The binder studied here covers a patch of CSON003009, a protein from the midge Culicoides sonorensis. The patch spans strand, loop and helix, and mixes exposed hydrophobic side chains with charges of both signs. Every structure and binding outcome below is computed, not measured.

Target sequence: MRCNTFLFGIFLIFDLSSSVNYVPFMDESGIQSCMPDKKFNRADLSNFMILTKDSQLFANGTIKILHHIQAPLQVRFTTKRRILGKWVDGEFKRFMPNFCITMRSPVESFYQATKELDKCPFEKGQEFHFDMIPVTQKDIDTTSSLLGEWKLKVAIHYTILGDMGDCFISNWEVFEE

Starting binder: DKLAVLQRLAEEFFGHVPEGEVSHRDFADLIRSAAAPIENPDPKNDFSDEEFEQLVRQIRAMMRAAR

Predicted starting complex, target first:
């Protein structure tokens, strides 16, 4: 039994409410290191991007493991946004004190990508390949526009004595669909 | 039983640990992320008993450090 197209069209009229979709695009400069020496430490993301196609986000490219990475793997996500020509702290931030656990959880927007990774620990020489793997965009409950320029920063603490961590930065622009 | 342990840890954290370096939101997110694969097991992503015990030890260490 096939549902008819007429009922589908009617529901589109009533599925209404917030019709505004914010669509982020990662700048073609990709992901850069924000470490003092501007180099990747334990994970190389220079050939990895989040791409936007048909208003959806996809993980694409290769992540190369340069050195041993182990649990808990602490990750801090922060943002800055540009308002009236000035960079200010963005409202999106998150600290993940055990990313080795978080990356395996189906509730996360990035789970379709991270479920393809091996479990921690990761070893030098491992490579993870992503071929347009969808990243789920979460509905965002906000009272403000998300339009404009953003910087996304991901800082990693490896919990290894003497290790300086990693710092990844990427530039994004958010458009209204 | 793993869910019962996570629930007890959450109750202890929110009852006794003030907002600090690890926010209540970030801790709640960790608990939610850990609970989901336990509630809906996927053999590829289920936690071994050892992995779960390590998580519990980490959470308890975080609570001690925040005191």
């Amino acid at each position: 039994m096939r549902c008819n197209t007429f009922l589908f069209g009617i529901f589109l009229i009533f599925d209404l409410s917030s019709s505004v979709n914010y669509v982020p695009f990662m700048d073609e400069s990709g992901i850069q290191s924000c470490m003092p020496d501007k180099k990747f430490n334990r994970a190389d993301l220079s050939n990895f991007m989040i791409l936007t196609k048909d208003s959806q986000l996809f993980a694409n490219g290769t992540i190369k493991i340069l050195h041993h990475i182990q649990a808990p793997l602490q990750v801090r996500f922060t943002t800055k946004r540009r308002i009236l020509g000035k960079w200010v702290d963005g409202e999106f931030k998150r600290f993940m004190p055990n990313f080795c656990i978080t990356m395996r959880s189906p509730v996360e927007s990035f789970y379709q990508a991270t479920k393809e990774l091996d479990k921690c620990p990761f070893e030098k020489g491992q490579e993870f390949h992503f071929d347009m793997i969808p990243v789920t965009q979460k509905d965002i409950d906000t009272t403000s526009s998300l339009l404009g320029e953003w910087k996304l920063k991901v800082a990693i603490h490896y919990t290894i004595l003497g290790d300086m961590g990693d710092c990844f930065i990427s530039n994004w622009e958010v458009f209204e669909e | 039983d793993k869910l019962a342990v996570l629930q007890r840890l959450a109750e202890e954290f929110f009852g006794h640990v003030p907002e600090g370096e690890v926010s209540h939101r970030d801790f709640a997110d960790l608990i939610r992320s850990a609970a989901a694969p336990i509630e809906n097991p996927d053999p590829k992503n289920d936690f071994s008993d050892e992995e779960f015990e390590q998580l519990v030890r980490q959470i308890r260490a975080m609570m001690r450090a925040a005191r």

The binder is a 67-residue minibinder, so any residue numbered higher, such as Phe95 or Arg104, belongs to the target. Each trial makes several binder substitutions at once in the parent, the best design so far, so explanations are inferences.

## Trial 1

The binder's Ser33 hydrogen-bonds to the target's Ser105 and Glu108, Gln58 bonds to Pro97 and Asn98, and Arg25 has no steady partner. Do R25A, S33Q and Q58E give better predicted affinity than the parent has?

Prediction: No, far poorer. No reliable pose emerges. Glutamine may be too long for the site serine occupies.

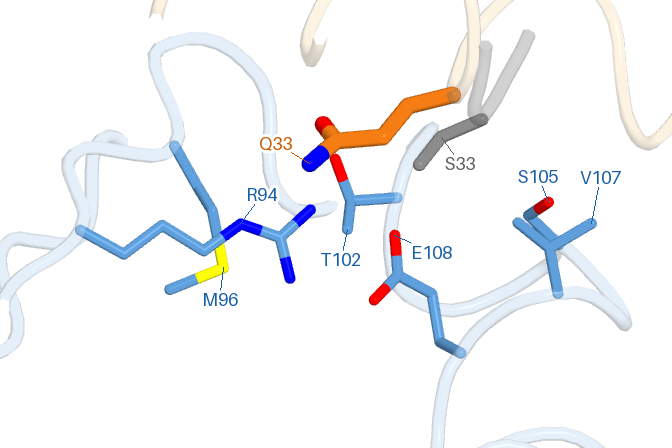
S33Q near Thr102, Ser105 and Glu108, designs superimposed, with the old side chain gray, the new orange and target residues blue. The close-ups each come from a single predicted structure, whose polar contacts are dashed; the text follows the consensus of the predictions, so the two can differ.

## Trial 2

Asp26 bonds to Phe95's backbone, Asn45 to Arg104 and Tyr111, and Gln58 to Pro97 and Asn98. Would D26E, N45V and Q58E be expected to raise or lower binding?

Prediction: Lower it sharply, most likely. The binder's placement becomes uncertain. Valine cannot make side-chain hydrogen bonds, and glutamate loses glutamine's donor group.

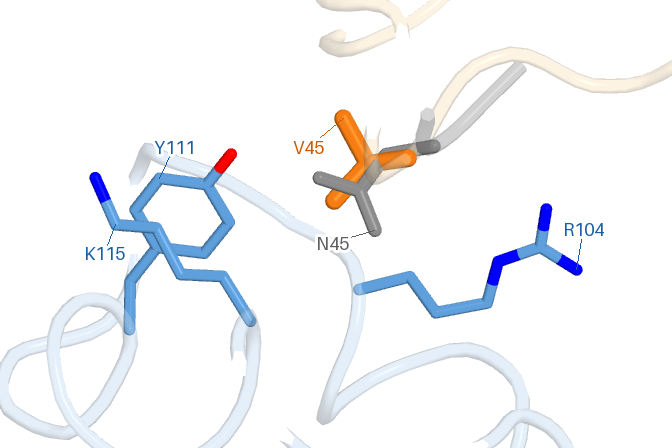
N45V beside Arg104, Tyr111 and Lys115.

## Trial 3

Val22, in a binder loop, rests on Phe95, while Phe14 and Pro41 make no lasting contact. Is modelled binding worse or better with F14A, V22I and P41G?

Prediction: Much better, and this becomes the parent. Ile22 reaches both Phe95 and Pro97, and Asp26 now lies against Arg94. Isoleucine's extra carbon plausibly covers more hydrophobic surface, though the other substitutions may contribute.

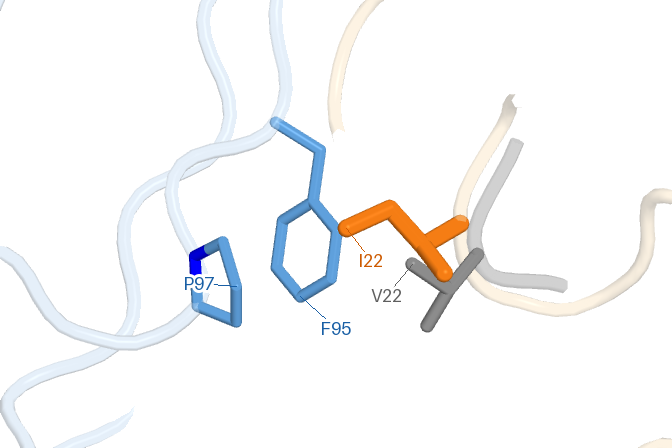
V22I beside Phe95 and Pro97.

## Trial 4

Ser33, in helix 2, meets Thr102, Ser105 and Glu108. Asn40 grazes Pro106, and Asp46 bonds through its backbone to Arg104. Do S33D, N40A and D46E improve predicted affinity?

Prediction: Yes, and all three carry forward. Asp33 forms a salt bridge with Arg94 and hydrogen bonds with Thr102 and Ser105. It sits near the like-charged Glu108, but the binder's Arg32 now pairs with that residue, perhaps easing the repulsion. Glu46 keeps the backbone bond, and Ala40 loses contact.

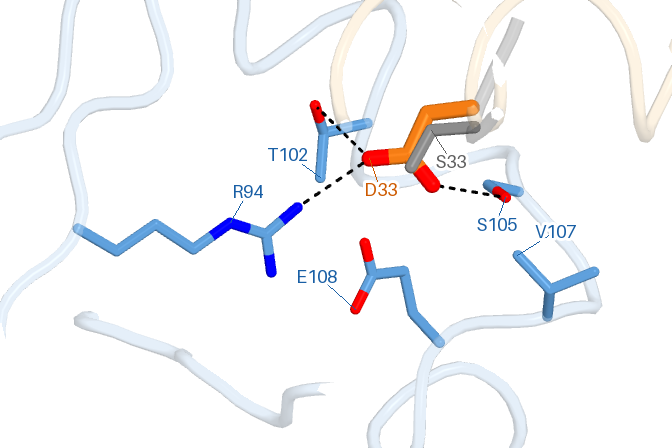
S33D among Arg94, Thr102, Ser105 and Glu108.

## Trial 5

Glu21 brushes Arg76 and Phe95, while Ala35 and Ala66 have no steady partners. Should E21P, A35E and A66N raise or lower computed binding?

Prediction: Lower it, most likely. The pose shifts, and Ile22's packing and Asp26's hydrogen bond at Phe95 both disappear. Proline may constrain the loop that presents Ile22.

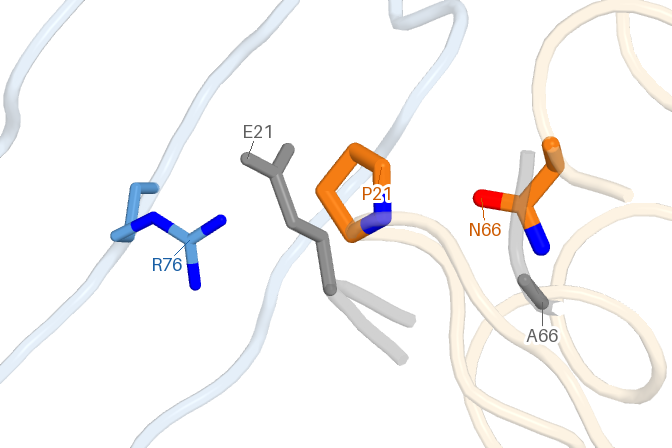
E21P and A66N, shown with Arg76.

## Trial 6

Glu21 is peripheral, Arg32 pairs with Glu108 and leans on Val107, and Lys44's backbone bonds to Lys119. Is predicted binding worse or better with E21I, R32Y and K44M?

Prediction: Far worse. The binder docks differently, with Ile21 on Pro106, Met44 near Arg76 and Tyr32 unpartnered. Losing the positive charge beside Asp33 and Glu108 may destabilize the earlier arrangement.

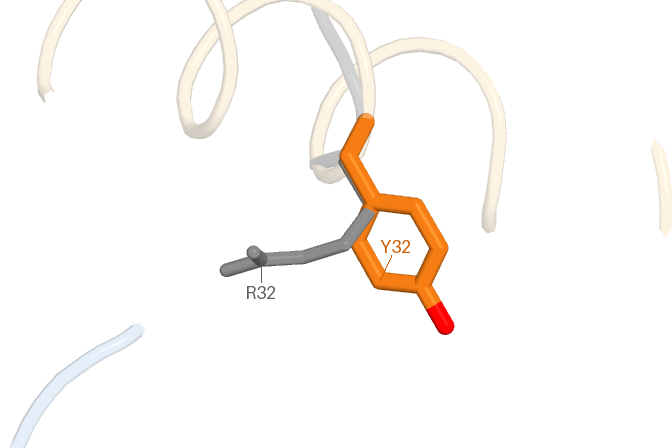
R32Y with the designs superimposed and no target residue close enough to draw.

## Trial 7

Pro37 sits on Ser105 and Pro106, Gln58 bonds to Pro97 and Asn98, and Glu21 is at the rim. Do E21M, P37W and Q58M improve predicted affinity?

Prediction: No, it is much poorer. Trp37 finds Ile101 and Arg104, and Met58 retains only Pro72, but the binder shifts and Ile22 leaves Phe95 and Pro97. The bulky tryptophan may lever it out of position.

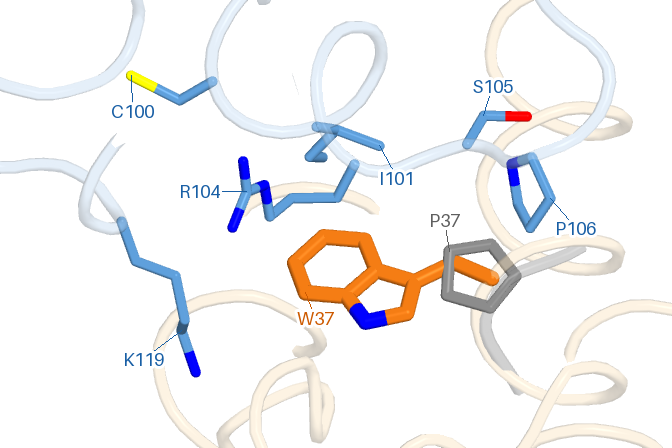
P37W near Ile101, Arg104, Ser105 and Pro106.

## Trial 8

Leu30 covers Pro97, Phe47 lies against Ile101 and Arg104, and Glu51 forms a salt bridge with Arg104. Would L30Q, F47L and E51D be expected to raise or lower binding?

Prediction: Lower it greatly, with no dependable pose. A polar residue at 30 and shorter side chains at 47 and 51 could weaken both the hydrophobic contacts and the charge pair.

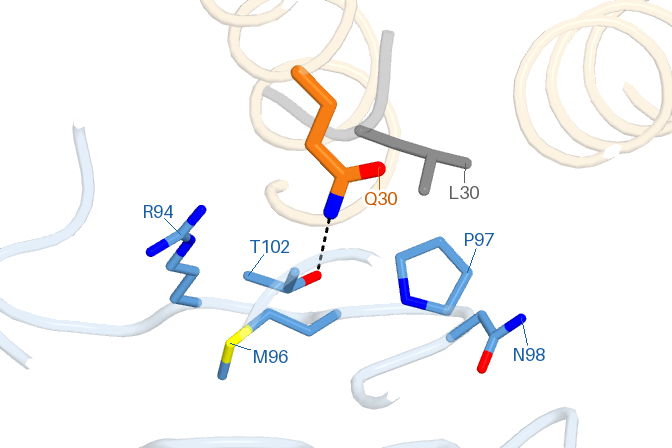
L30Q near Pro97, Asn98 and Thr102.

## Trial 9

Pro37 touches Ser105 and Pro106, Gln58 contacts Pro72, Pro97 and Asn98, and Ala66 is free. Is modelled binding worse or better with P37V, Q58D and A66N?

Prediction: Better, making this the parent. Val37 settles against Arg104 and Ser105, while Asp58 and Asn66 only skim the target. Ile22 gains Leu161, and Leu30 gains Asn98 and Ile101. The added packing may outweigh the polar contacts lost by residues 26, 29 and 58.

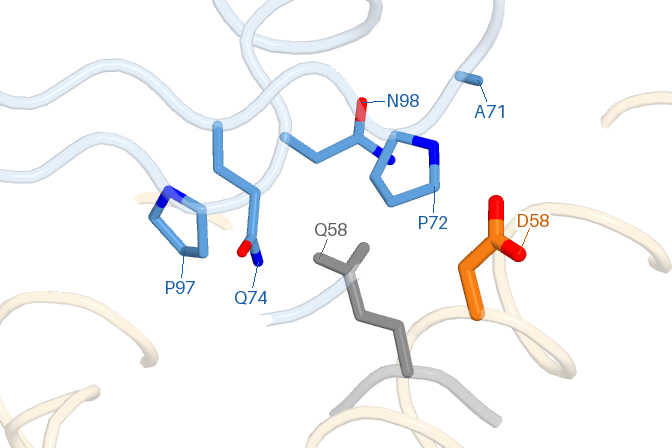
Q58D near Pro72, Pro97 and Asn98.

## Trial 10

Ala36 nestles against Pro106 and Val107, Phe47 covers Ile101 and Arg104, and Glu51 pairs with Arg104 and Lys119. Do A36S, F47Y and E51Q improve predicted affinity?

Prediction: No, it is far poorer. Ser36 adds a hydrogen bond to Ser105, but Tyr47 loses Ile101 and Ile22 slips off Phe95 and Leu161. Neutral Gln51 forfeits both salt bridges, a likely cost.

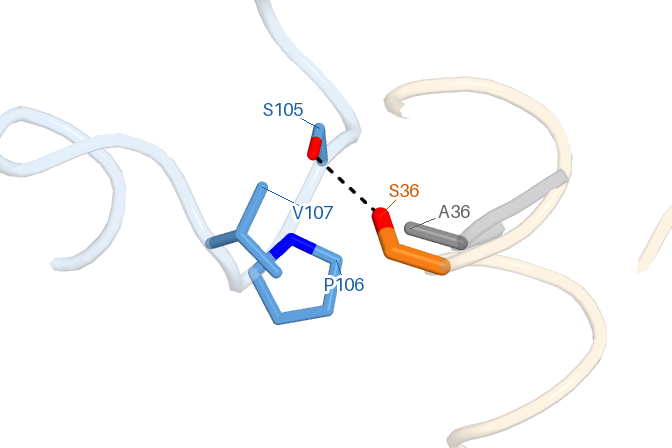
A36S beside Ser105, Pro106 and Val107.

## Trial 11

Asp33 links Arg94, Thr102 and Ser105, Ala36 meets Pro106 and Val107, and Leu55 rests on Ile101. Should D33E, A36I and L55R raise or lower computed binding?

Prediction: Lower it steeply. No convincing complex forms. Larger residues may crowd the face of helix 2, and arginine puts a charge against hydrophobic Ile101.

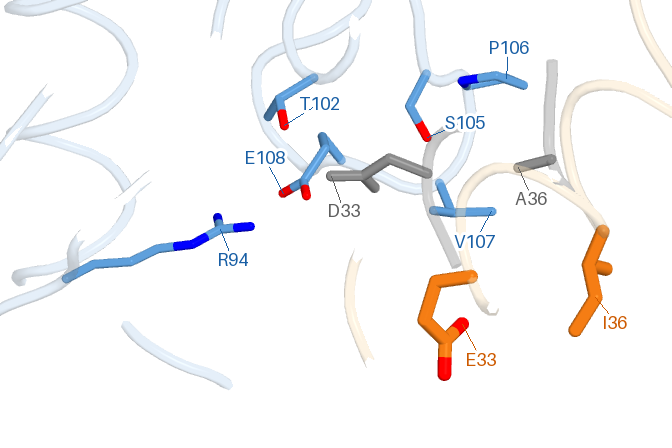
D33E and A36I near Arg94, Ser105 and Pro106, designs superimposed.

## Trial 12

Ile22 and Asp26 share Phe95 and Pro97, Ile22 also reaches Leu161, and Leu55 touches Ile101. Is predicted binding worse or better with I22F, D26I and L55Q?

Prediction: Much worse. Phe22 and Ile26 still cover Phe95 and Pro97, and Gln55 adds a bond to Asn98. However, contact with Leu161 goes, as do Met62's with Ile160 and Glu51's with Lys119. Shape seems to matter beyond hydrophobicity alone.

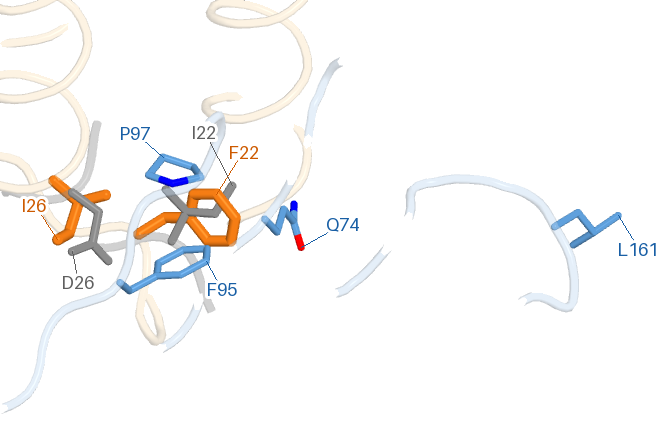
I22F and D26I near Phe95, Pro97 and Leu161.

## Trial 13

Asp26 lies on Phe95 and Pro97, Val37 on Arg104 and Ser105, and Phe47 on Ile101 and Arg104. Do D26N, V37A and F47Q improve predicted affinity?

Prediction: No, it is far poorer, and the pose is unresolved. Trimming valine and replacing the aromatic ring probably strip away the packing around Arg104.

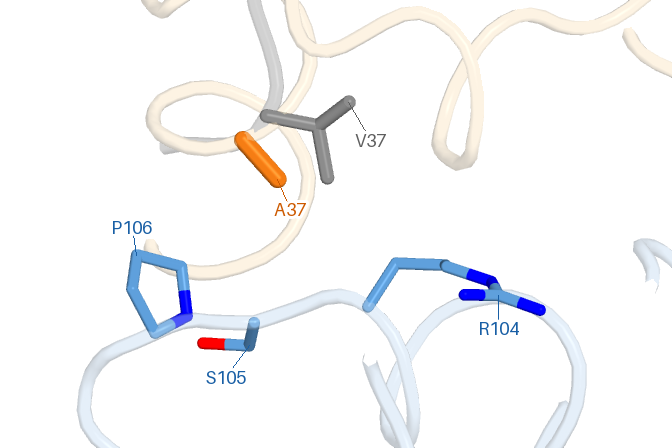
V37A beside Arg104, Ser105 and Pro106.

## Trial 14

Arg32 pairs with Glu108 and Asp33 with Arg94, while Met62 spans Pro72, Pro97 and Ile160. Would R32I, D33S and M62V be expected to raise or lower binding?

Prediction: Lower it considerably. Both salt bridges vanish, Ser33 makes only glancing contact, and Val62 reaches just Ile160. The paired charges and methionine's length may both count.

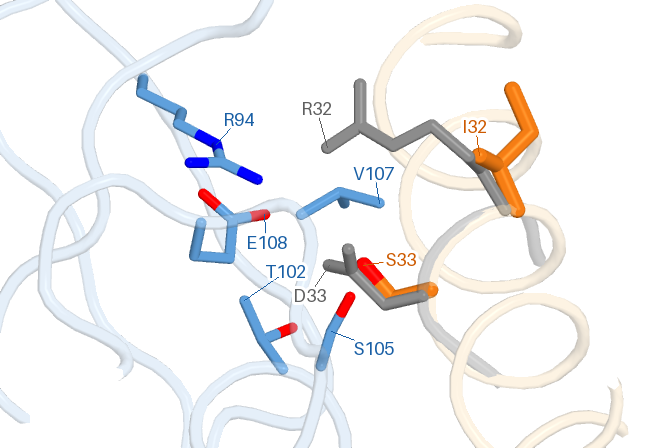
D33S and R32I near Arg94, Ser105 and Glu108.

## Trial 15

Ile22 contacts Phe95, Pro97 and Leu161, Phe47 covers Ile101 and Arg104, and Asp58 sits loosely near Asn98. Is modelled binding worse or better with I22L, F47L and D58E?

Prediction: Worse. Glu58 bonds to Asn98, and Asp26 and Asp29 regain polar contacts, but Leu22 misses Leu161 and Leu47 hardly reaches its partners. The new bonds apparently cannot repay the lost packing.

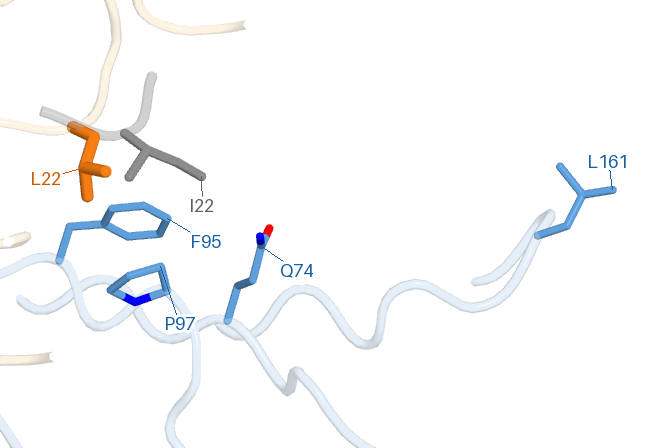
I22L near Phe95, Pro97 and Leu161.

## Trial 16

Leu30 covers Pro97, Asn98 and Ile101, Asp33 pairs with Arg94, and Leu55 adjoins Ile101. Do L30D, D33T and L55T improve predicted affinity?

Prediction: No, it is much poorer, with no trustworthy pose. Aspartate at 30 would probably bury a charge on hydrophobic surface, while threonine at 33 cannot form the salt bridge.

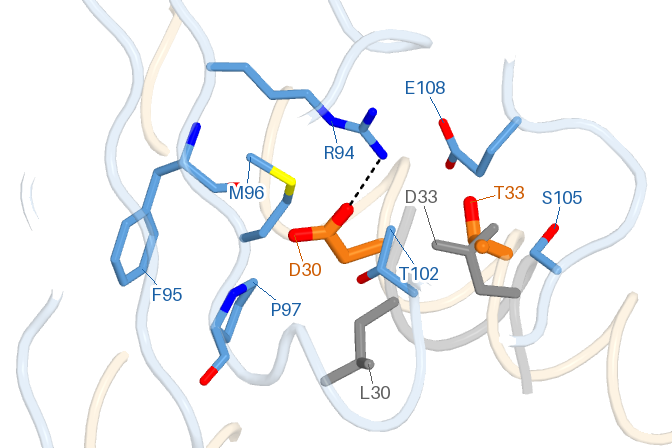
D33T and L30D near Arg94, Pro97 and Thr102.

## Trial 17

Ile22 and Met62 pack around Pro97, and Glu51 pairs with Arg104 and Lys119. Should I22V, E51R and M62E raise or lower computed binding?

Prediction: Lower it drastically. The binder shifts, all three positions lose contact, and residues 45 to 47 release Arg104. Arg51 would face two positive charges, and Glu62 a hydrophobic patch.

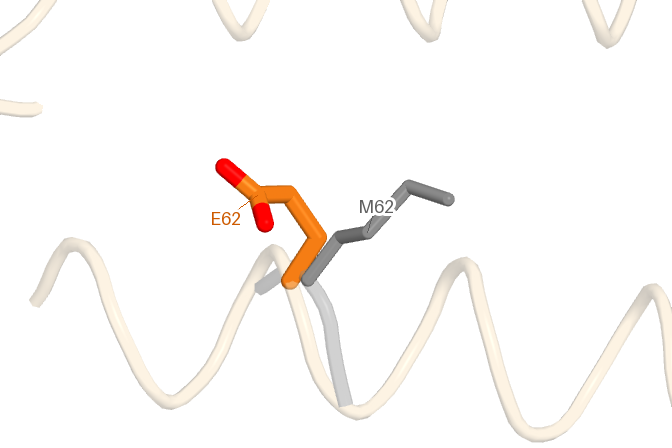
M62E with the designs superimposed and no target residue close enough to draw.

## Trial 18

At the binder's C-terminal end, Ala61, Ala65 and Asn66 lightly touch the Ile160 and Leu161 loop. Is predicted binding worse or better with A61P, A65F and N66S?

Prediction: Far worse. None of the three holds a contact, Met62 loses Ile160, and Ile22 loses Leu161. Proline may distort the end of helix 3.

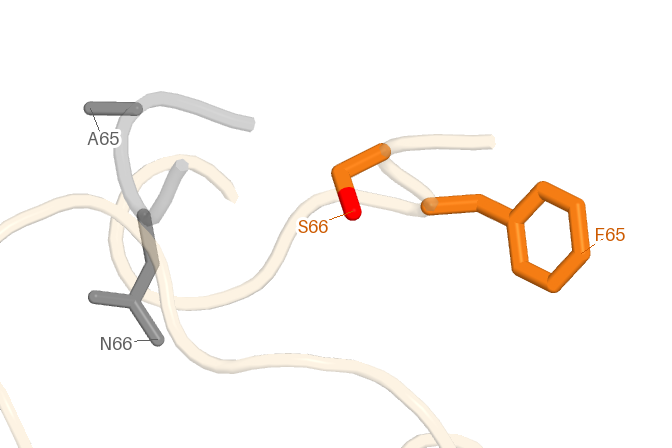
A65F and N66S with the designs superimposed and no target residue close enough to draw.

## What this target wants

The best design comes from trial 9 and carries F14A, V22I, S33D, P37V, N40A, P41G, D46E, Q58D and A66N. It has a confidently modelled interface and is predicted to bind far better than the start.

Final binder: DKLAVLQRLAEEFAGHVPEGEISHRDFADLIRDAAAVIEAGDPKNEFSDEEFEQLVRDIRAMMRANR

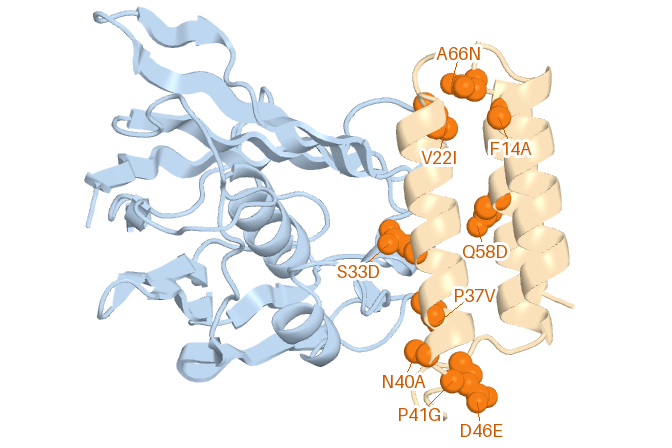
The final complex, with the target pale blue, the binder pale orange and side chains that differ from the start as orange spheres.

The predictions favor well-fitted hydrophobic side chains on the binder: isoleucine at 22 and methionine at 62 around the target's Pro97, and leucines at 30 and 55 with phenylalanine at 47 around Ile101. Asp26 adds packing on Phe95, while compact Ala36 and Val37 suit the Arg104 to Val107 stretch.

They also favor matched charges, with Asp33 facing Arg94, Arg32 facing Glu108, and Glu51 facing Arg104 and Lys119. The binder's loop at 45 and 46 adds hydrogen bonds to Arg104.

Although no substitution is tested alone, the predictions argue against polar or charged replacements at the hydrophobic positions, bulk at 33, 36 or 37, removal of the paired charges, and proline at 21 or 61. A new hydrogen bond seems a poor trade for lost packing.